User: The target is the Halobacterial output domain-containing protein from Halobacteria, possibly just one domain of it.

Target sequence: MVEDRITDGKRIGQLFASELTGLERGPLGAVSVDDAEPDVEPTAEGAYAFRVAADDEVVGTVSVTERTAQLALEAPTSFESEREDVTVEESGRVVVAHSGAAVKTLVDVVAATVD

Starting antibody Fv, with heavy (H:) and light (L:) chains each numbered sequentially: VH: EVQLVESGGGLVQPGGSLRLSCAASGFTFSDFIMNWVRQAPGKGLEWVGEIDSKSYGYTTHYAESVKGRFTISRDDSKNSLYLQMNSLKTEDTAVYYCARILLYDRDTEDPADKEDPWGQGTTVTVSS VL: DIVMTQTPLSLSVTPGQPASISCKSSQSVVGNFGIEFLNWVLQKPGQSPQRLIYEASKRDSGVPDRFSGSGSGTDFTLKISRVEAEDVGVYYCMQLFGGRTFGQGTKLEIK

The two are predicted to dock like this:
């Protein structure tokens, strides 16, 4: 029953964008969500959803599949996750969220990048 | 079961100070934005302010009507939210509610984390 | 500040009849990726407020399906298809897009 999580990729992306822009939240105040495509149709390879920037410099790009949201970073992360719903790929350049519960992990990755 | 319990209300003179507390239980308090909302007698609800989680630097935001006079703080080790009210005015007379107000549907394993609990309120009366 | 305007401010309804409450925001309360930052809250007599609807149209757990929320952008509506005596109270819309702002409230009474 713990598997009753949000696994719709577009919804995961919505949650992530909302956490990042959290209405002027804390140390992420320099972070913005740019060039969002709210009408995106997910694809198997990942359809572009939005860009993440800090102080007008691109941090990464978010794409959505039917079941994931993917953060492709400009600089690789050394982040390691013990969560089953998070995958780190391409030598730390892509962090994949497989459920809405993983959104906080994506936020933490962005926060560490801008710190 | 999720609970929020306010305390510290009372009668105070204009210009005085008062500190409200809110004890939280039944959820991981440190993960959530916490809010104060007030209701003057016979009036509607008015948001007072919020304090974010540690992950967002405990950032606070206030309604314009209380900026500079009220301070929100939290102690995650005690599952407690606080409202320090200084330079009180008669228009600050209200029932003060502690509330967790979620921005959107959160995906979580704990059903208690999907709720918007409000406390029972504590009454502050500012009167000569 | 985002101003929330409710109409009507008072509503008297015969039991079993529908009710409709309008809420308008001074600017869009839709997030960058399409989330509607709009809640409906009910305060029953002598009780603390409770959430009814979140994200404009999603019912909270335990809320009867006679309650429905709709709207987008700046214009939102709460409907009760068949008012019951237990629905008496004050209904507030609240935006969560920029800070928090409540509408003035709509008092629902039984005629």
């Amino acid at each position: 029953m713990v598997e009753d999580r949000i696994t719709d990729g577009k919804r995961i992306g919505q949650l992530f964008a909302s956490e990042l822009t959290g209405l002027e939240r804390g140390p992420l105040g320099a972070v913005s969500v740019d060039d969002a495509e709210p009408d995106v149709e997910p694809t198997a390879e990942g359809a572009y959803a939005f860009r993440v920037a800090a102080d007008d410099e691109v941090v990464g790009t978010v794409s959505v599949t039917e079941r994931t949201a993917q953060l492709a970073l400009e600089a690789p992360t050394s982040f390691e996750s013990e969560r089953e719903d998070v995958t780190v790929e391409e030598s730390g350049r892509v962090v994949v969220a497989h459920s809405g519960a993983a959104v906080k992990t994506l936020v933490d990755v962005v926060a560490a990048t801008v710190d | 079961e999720v609970q929020l319990v306010e305390s510290g209300g009372g009668l105070v003179q204009p210009g005085g100070s008062l500190r409200l507390s809110c004890a939280a239980s039944g959820f991981t308090f440190s993960d959530f934005i916490m809010n104060w909302v007030r209701q003057a007698p016979g009036k509607g609800l008015e948001w007072v302010g919020e304090i974010d989680s540690k992950s967002y630097g405990y950032t606070t935001h206030y309604a314009e009507s209380v900026k500079g006079r009220f301070t929100i703080s939290r102690d995650d080790s005690k599952n407690s939210l606080y409202l320090q009210m200084n330079s009180l005015k008669t228009e600050d007379t209200a029932v003060y509610y502690c509330a967790r107000i979620l921005l959107y549907d959160r995906d979580t394993e704990d059903p208690a984390d999907k709720e918007d609990p409000w406390g029972q309120g504590t009454t502050v009366t500012v009167s000569s | 500040d985002i101003v929330m305007t409710q109409t009507p401010l008072s509503l008297s309804v015969t039991p079993g009849q529908p009710a409709s409450i309008s809420c308008k925001s001074s600017q869009s309360v839709v997030g960058n990726f399409g989330i509607e930052f709009l809640n409906w809250v009910l305060q029953k007599p002598g009780q603390s407020p409770q959430r009814l609807i979140y994200e404009a149209s999603k019912r909270d757990s335990g809320v009867p399906d006679r309650f429905s929320g709709s709207g987008s952008g700046t214009d939102f509506t709460l409907k009760i298809s068949r008012v019951e005596a237990e629905d008496v109270g004050v209904y507030y819309c609240m935006q969560l897009f920029g800070g928090r702002t409540f509408g003035q409230g709509t008092k629902l009474e039984i005629k």

Reply: All structures and binding outcomes here are computed predictions, not measurements.

User: Is the L:Phe97 to Tyr mutant predicted to bind more tightly than the starting sequence?

Reply: No, predicted binding is essentially unchanged. The phenylalanine has no steady target contact, and tyrosine only grazes target Gly22. Elsewhere, H:Asp107 gains a salt bridge with target Arg5 but loses a hydrogen bond to the backbone of target Ala101. The start remains the parent sequence.

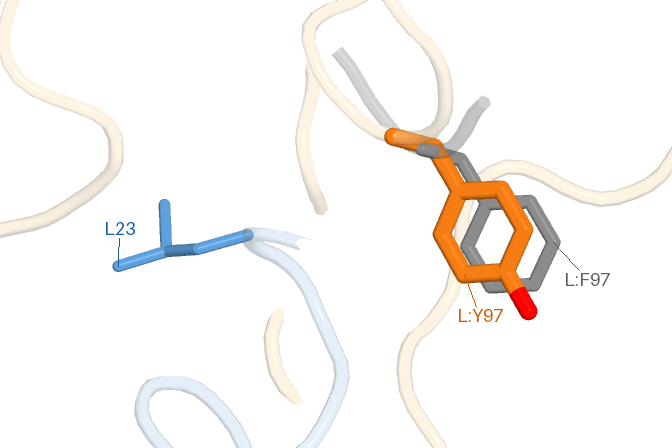
L:Phe97 to Tyr near target Leu23, with the old side chain gray, the new one orange and the target blue. Each close-up shows one of several predicted models, with close polar atoms joined by dashes; only those that persist from model to model count as bonds in the text.

User: Should L:Glu55 to Ser bind more tightly or more loosely than the parent sequence?

Reply: More loosely, by prediction. The glutamate forms a salt bridge with target Arg11, which a short, neutral serine cannot replace. That loss is the likely cause, though the mutant cannot be placed reliably on the target. Glutamate stays.

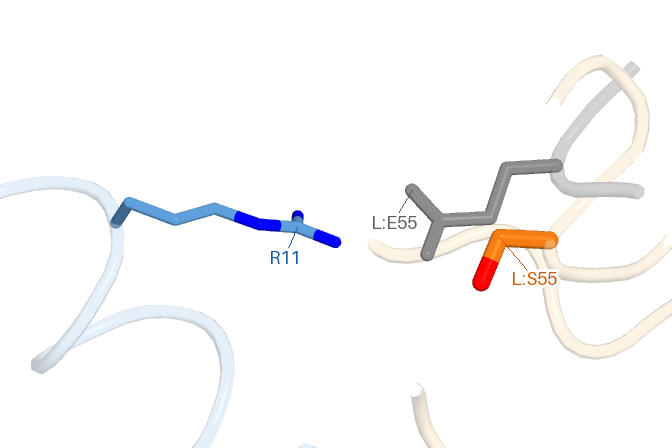
L:Glu55 to Ser, with target Arg11.

User: Give a verdict on H:Gly57 to Glu: tighter, looser or the same?

Reply: Tighter, as modelled. Glycine only brushes target Pro27, whereas glutamate rests against both Gly26 and Pro27 in that loop. L:Asn32 also gains contact with target Val33. No new salt bridge appears, so the benefit may come from packing more than charge. This mutant becomes the parent sequence.

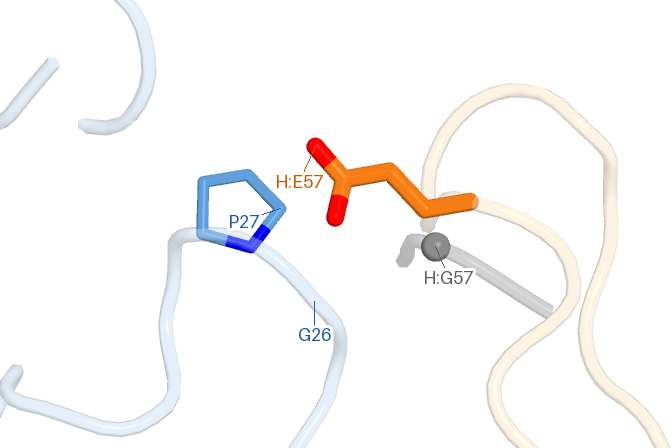
H:Gly57 to Glu, with target Gly26 and Pro27.

User: Is H:Tyr104 to Phe expected to tighten binding?

Reply: No, computed binding is about the same. Either ring lies against Leu15, Ser18 and Glu19 on a target helix. Removing the hydroxyl removes its hydrogen bond to target Glu19, and H:Tyr56 loses its own bond to that residue, without an evident net cost. The parent sequence keeps tyrosine.

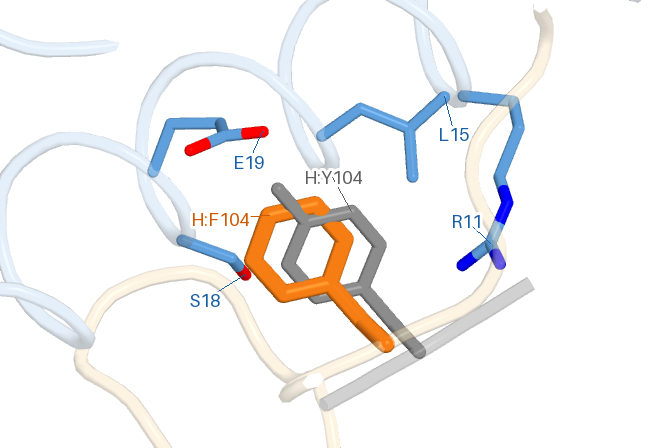
H:Tyr104 to Phe, with target Arg11, Leu15, Ser18 and Glu19.

User: Does the prediction have L:Ile35 to Glu binding more tightly or more loosely?

Reply: It predicts far tighter binding. Isoleucine leans on target Gln14, while glutamate lies against target Ala17 and Ser18 and hydrogen-bonds to Thr21. A carboxylate can accept hydrogen bonds where a hydrocarbon cannot, which probably suits this hydroxyl-bearing patch.

Other contacts shift too. H:Asp107 gains a salt bridge with target Arg5, and L:Phe33 gains packing at target Ala17 and Ala36. The hydrogen bonds from H:Tyr56 to target Glu19 and from the L:Phe33 backbone to target Gln14 disappear, as does the packing of L:Asn32 against target Val33. The mutation joins H:Glu57 in the parent sequence.

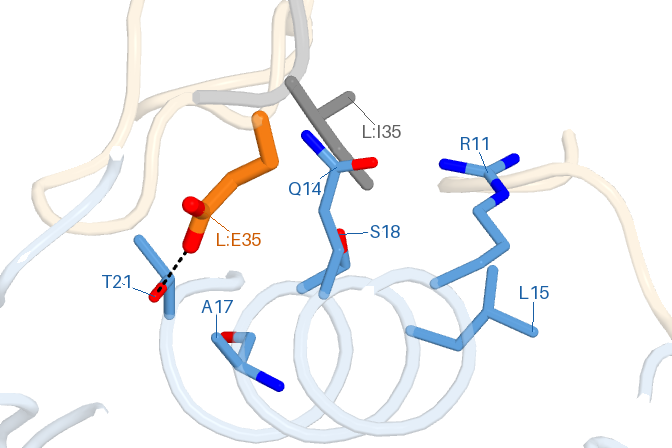
L:Ile35 to Glu, with target Gln14, Ala17, Ser18 and Thr21.

User: What is the verdict on L:Lys58 to Leu: tighter, looser or the same?

Reply: The same, in the model. Lysine puts a positive charge near target Arg11, while neutral leucine scarcely reaches it. Removing a like charge might be expected to help, so this repulsion is probably mild. Lysine stays.

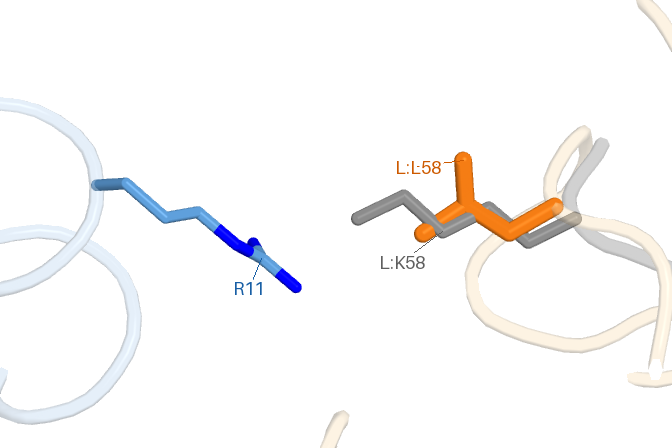
L:Lys58 to Leu, with target Arg11.

User: Is L:Glu35 to Arg predicted to bind more tightly than the parent sequence?

Reply: No, predicted binding is far weaker. Glutamate packs against target Ala17 and Ser18 and bonds to Thr21, but the arginine mutant has no dependable bound arrangement. A longer, positive side chain that donates hydrogen bonds presumably cannot fill the carboxylate's role. The mutation is dropped.

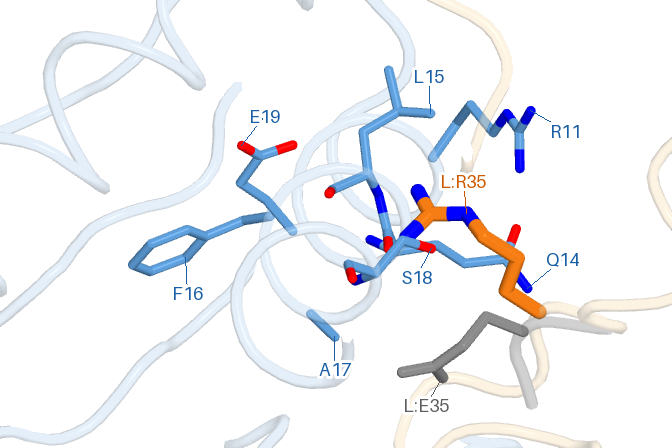
L:Glu35 to Arg laid onto the parent sequence's pose, with target Arg11 and Gln14 through Glu19.

User: Would H:Ser55 to Trp be expected to bind more tightly or more loosely?

Reply: More loosely, according to the prediction. In the current parent sequence, serine only skims target Lys104. Tryptophan packs against target Lys104, Val107 and Asp108 and hydrogen-bonds to Asp108. H:Glu50 also gains a salt bridge with target Arg25.

However, H:Tyr56 leaves target Arg25 and Val107 for contacts with Glu19 and Leu23, and H:Thr59 loses a hydrogen bond to the backbone of target Gly26. The bulky ring seems to cost more by displacing its neighbours than it adds. Serine stays.

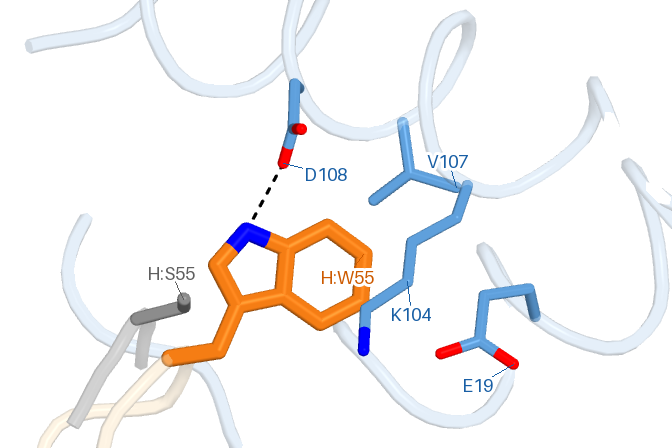
H:Ser55 to Trp, with target Glu19, Lys104, Val107 and Asp108.

User: Tighter, looser or the same for H:Glu109 to Asp?

Reply: The same, as computed. The shorter aspartate keeps the salt bridge with target Arg5 but gives up glutamate's packing against it, suggesting that this packing matters little. The parent sequence is unchanged.

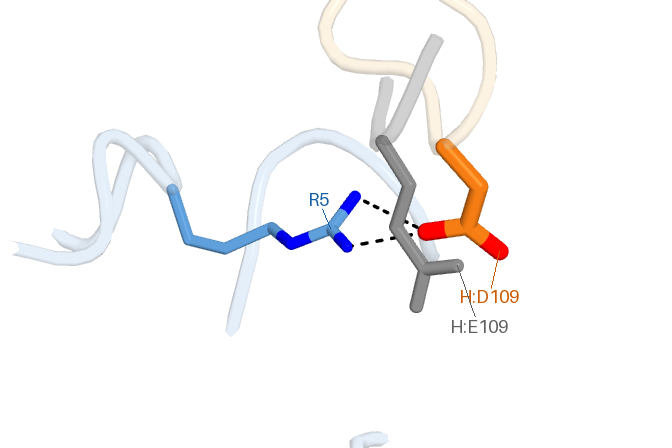
H:Glu109 to Asp, with target Arg5.

User: Does L:Arg100 to Phe strengthen predicted binding?

Reply: No, it is predicted to weaken it. Arginine makes only glancing contact with target Leu23, and phenylalanine settles against it. A ring on a leucine looks favorable, so the contacts do not explain this result. Arginine stays.

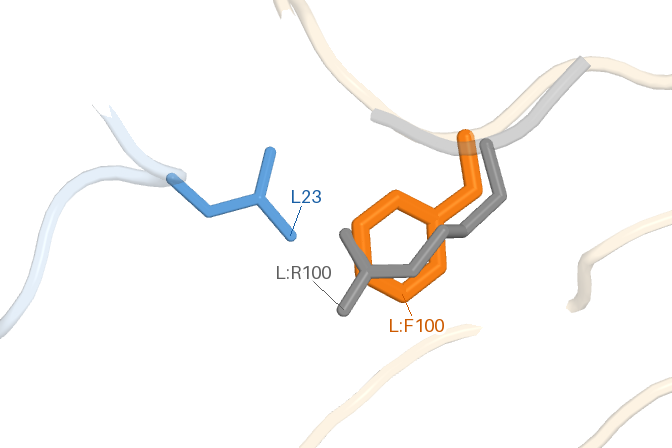
L:Arg100 to Phe, with target Leu23.

User: Is L:Phe37 to Thr modelled as binding more tightly or more loosely?

Reply: Far more loosely, in the model. The phenylalanine covers target Ser18 and Thr21, while threonine hardly reaches Ser18. L:Phe33 also loses its packing against target Ala17, although H:Asp105 gains contact with target Ile6. The large ring probably both fills space and supports its own loop, and it is retained.

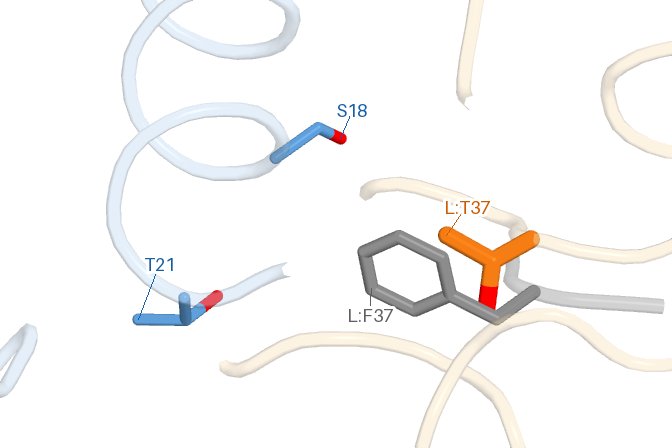
L:Phe37 to Thr, with target Ser18 and Thr21.

User: Give a verdict on H:Ser55 to Tyr: tighter, looser or the same?

Reply: Looser, by prediction. Tyrosine, like serine, merely grazes target Lys104, and H:Thr59 loses its hydrogen bond to the backbone of target Gly26. The tryptophan mutant loses the same bond, which suggests that large rings here disturb the binder's loop. Serine stays.

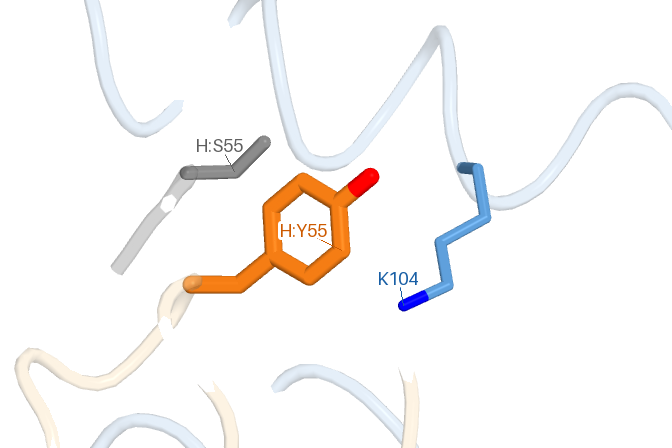
H:Ser55 to Tyr, with target Lys104.

User: Is L:Glu35 to Lys expected to bind more tightly than the parent sequence?

Reply: No, computed binding is much weaker. Glutamate's contacts with target Ala17, Ser18 and Thr21 give way to a complex too uncertain to interpret. With lysine and arginine faring alike, positive charge is the likely problem. Glutamate is kept.

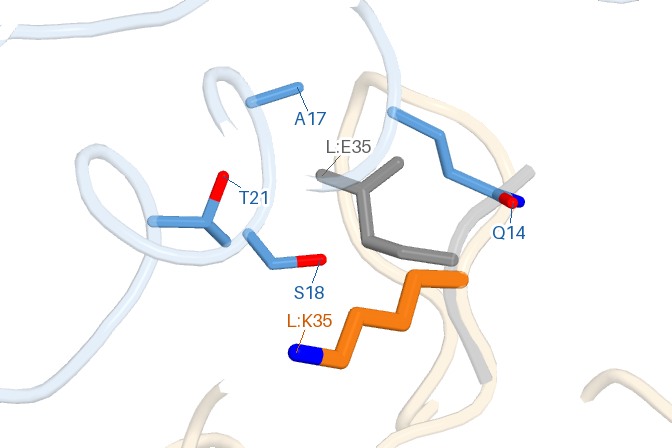
L:Glu35 to Lys laid onto the parent sequence's pose, with target Gln14, Ala17, Ser18 and Thr21.

User: Should H:Glu109 to Tyr bind more tightly or more loosely?

Reply: Neither; it is predicted to bind about as well. Tyrosine gives up the salt bridge with target Arg5 but still lies against that residue and also reaches target Val2. The added packing may offset the lost charge pair, or the position may contribute little. The parent sequence stands.

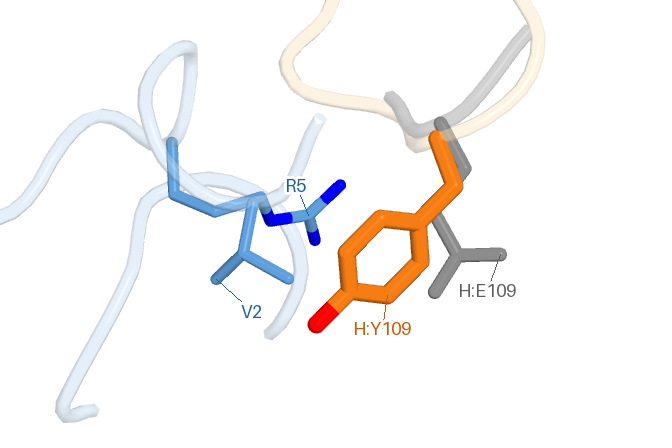
H:Glu109 to Tyr, with target Val2 and Arg5.

User: And H:Glu50 to Ile: tighter, looser or the same?

Reply: The same, as modelled. Both side chains rest against target Leu23, so making this contact more hydrophobic appears to bring no net benefit. Glutamate stays.

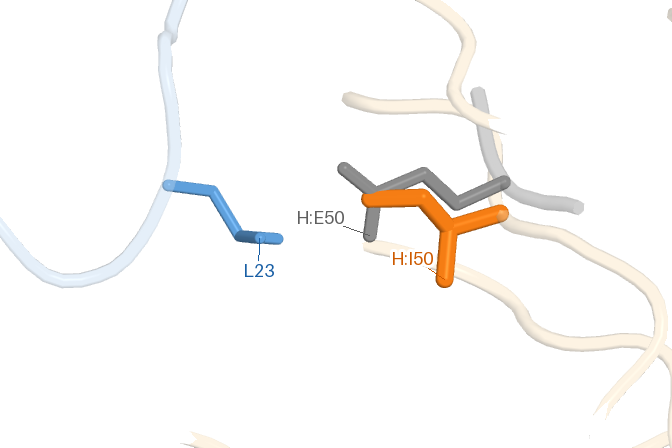
H:Glu50 to Ile, with target Leu23.

User: On the current parent sequence, is H:Tyr104 to Phe predicted to bind more tightly?

Reply: Yes, predicted binding is far tighter. Tyrosine contacts target Leu15, Ser18 and Glu19 and hydrogen-bonds to Glu19. Phenylalanine keeps the Leu15 and Ser18 contacts, leaves Glu19 and packs against target Gln14.

The same mutation is neutral with isoleucine at L:35, so its effect depends on L:Glu35. One possibility is that replacing the isoleucine frees target Gln14 for the ring. This parent sequence also already lacks the bond from H:Tyr56 to target Glu19, so the mutation no longer forfeits it. The mutation is carried forward.

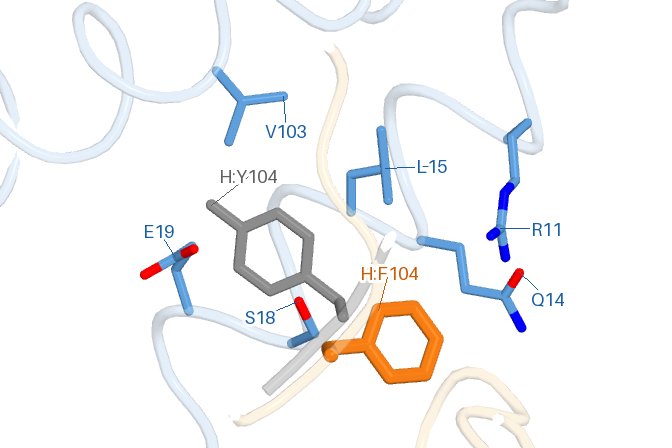
H:Tyr104 to Phe, with target Gln14, Leu15, Ser18 and Glu19.

User: Which design ranks best overall?

Reply: The one combining H:Gly57 to Glu, L:Ile35 to Glu and H:Tyr104 to Phe. It is predicted to bind far more tightly than the start, and its interface is modelled with confidence.

Final sequence: VH: EVQLVESGGGLVQPGGSLRLSCAASGFTFSDFIMNWVRQAPGKGLEWVGEIDSKSYEYTTHYAESVKGRFTISRDDSKNSLYLQMNSLKTEDTAVYYCARILLFDRDTEDPADKEDPWGQGTTVTVSS VL: DIVMTQTPLSLSVTPGQPASISCKSSQSVVGNFGEEFLNWVLQKPGQSPQRLIYEASKRDSGVPDRFSGSGSGTDFTLKISRVEAEDVGVYYCMQLFGGRTFGQGTKLEIK

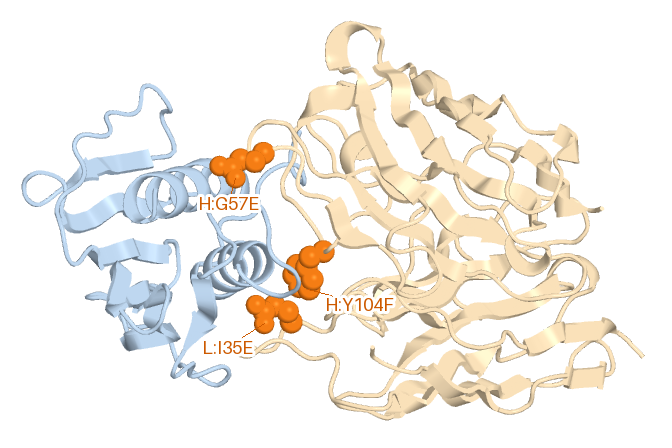
The whole final complex, with the target pale blue, the binder pale orange and the side chains that differ from the start as orange spheres.

User: What does this target want from a binder?

Reply: The predictions favor an acid and aromatic rings along the target stretch from Gln14 to Thr21. L:Glu35 packs there and, in the final design, hydrogen-bonds to the backbone of target Ser18. L:Phe37 covers target Ser18 and Thr21, and phenylalanine is preferred to tyrosine at H:104 once L:Glu35 is present. L:Phe33 makes broad contact nearby, though no mutant tests it.

Acidic side chains meet the target's arginines: L:Glu55 and H:Asp105 at Arg11, H:Asp52 at Arg25, and H:Asp107 and H:Glu109 at Arg5. Of those varied, L:55 favors its glutamate, while H:109 also accepts aspartate or tyrosine. Against target Gly26 and Pro27, glutamate is favored over glycine at H:57.

The predictions argue against positive charge at L:35, shrinking L:Phe37, removing the acid at L:55, large rings at H:55 and phenylalanine at L:100. They also favor judging a new contact by what it displaces, and retesting a neutral mutation after its neighbours change.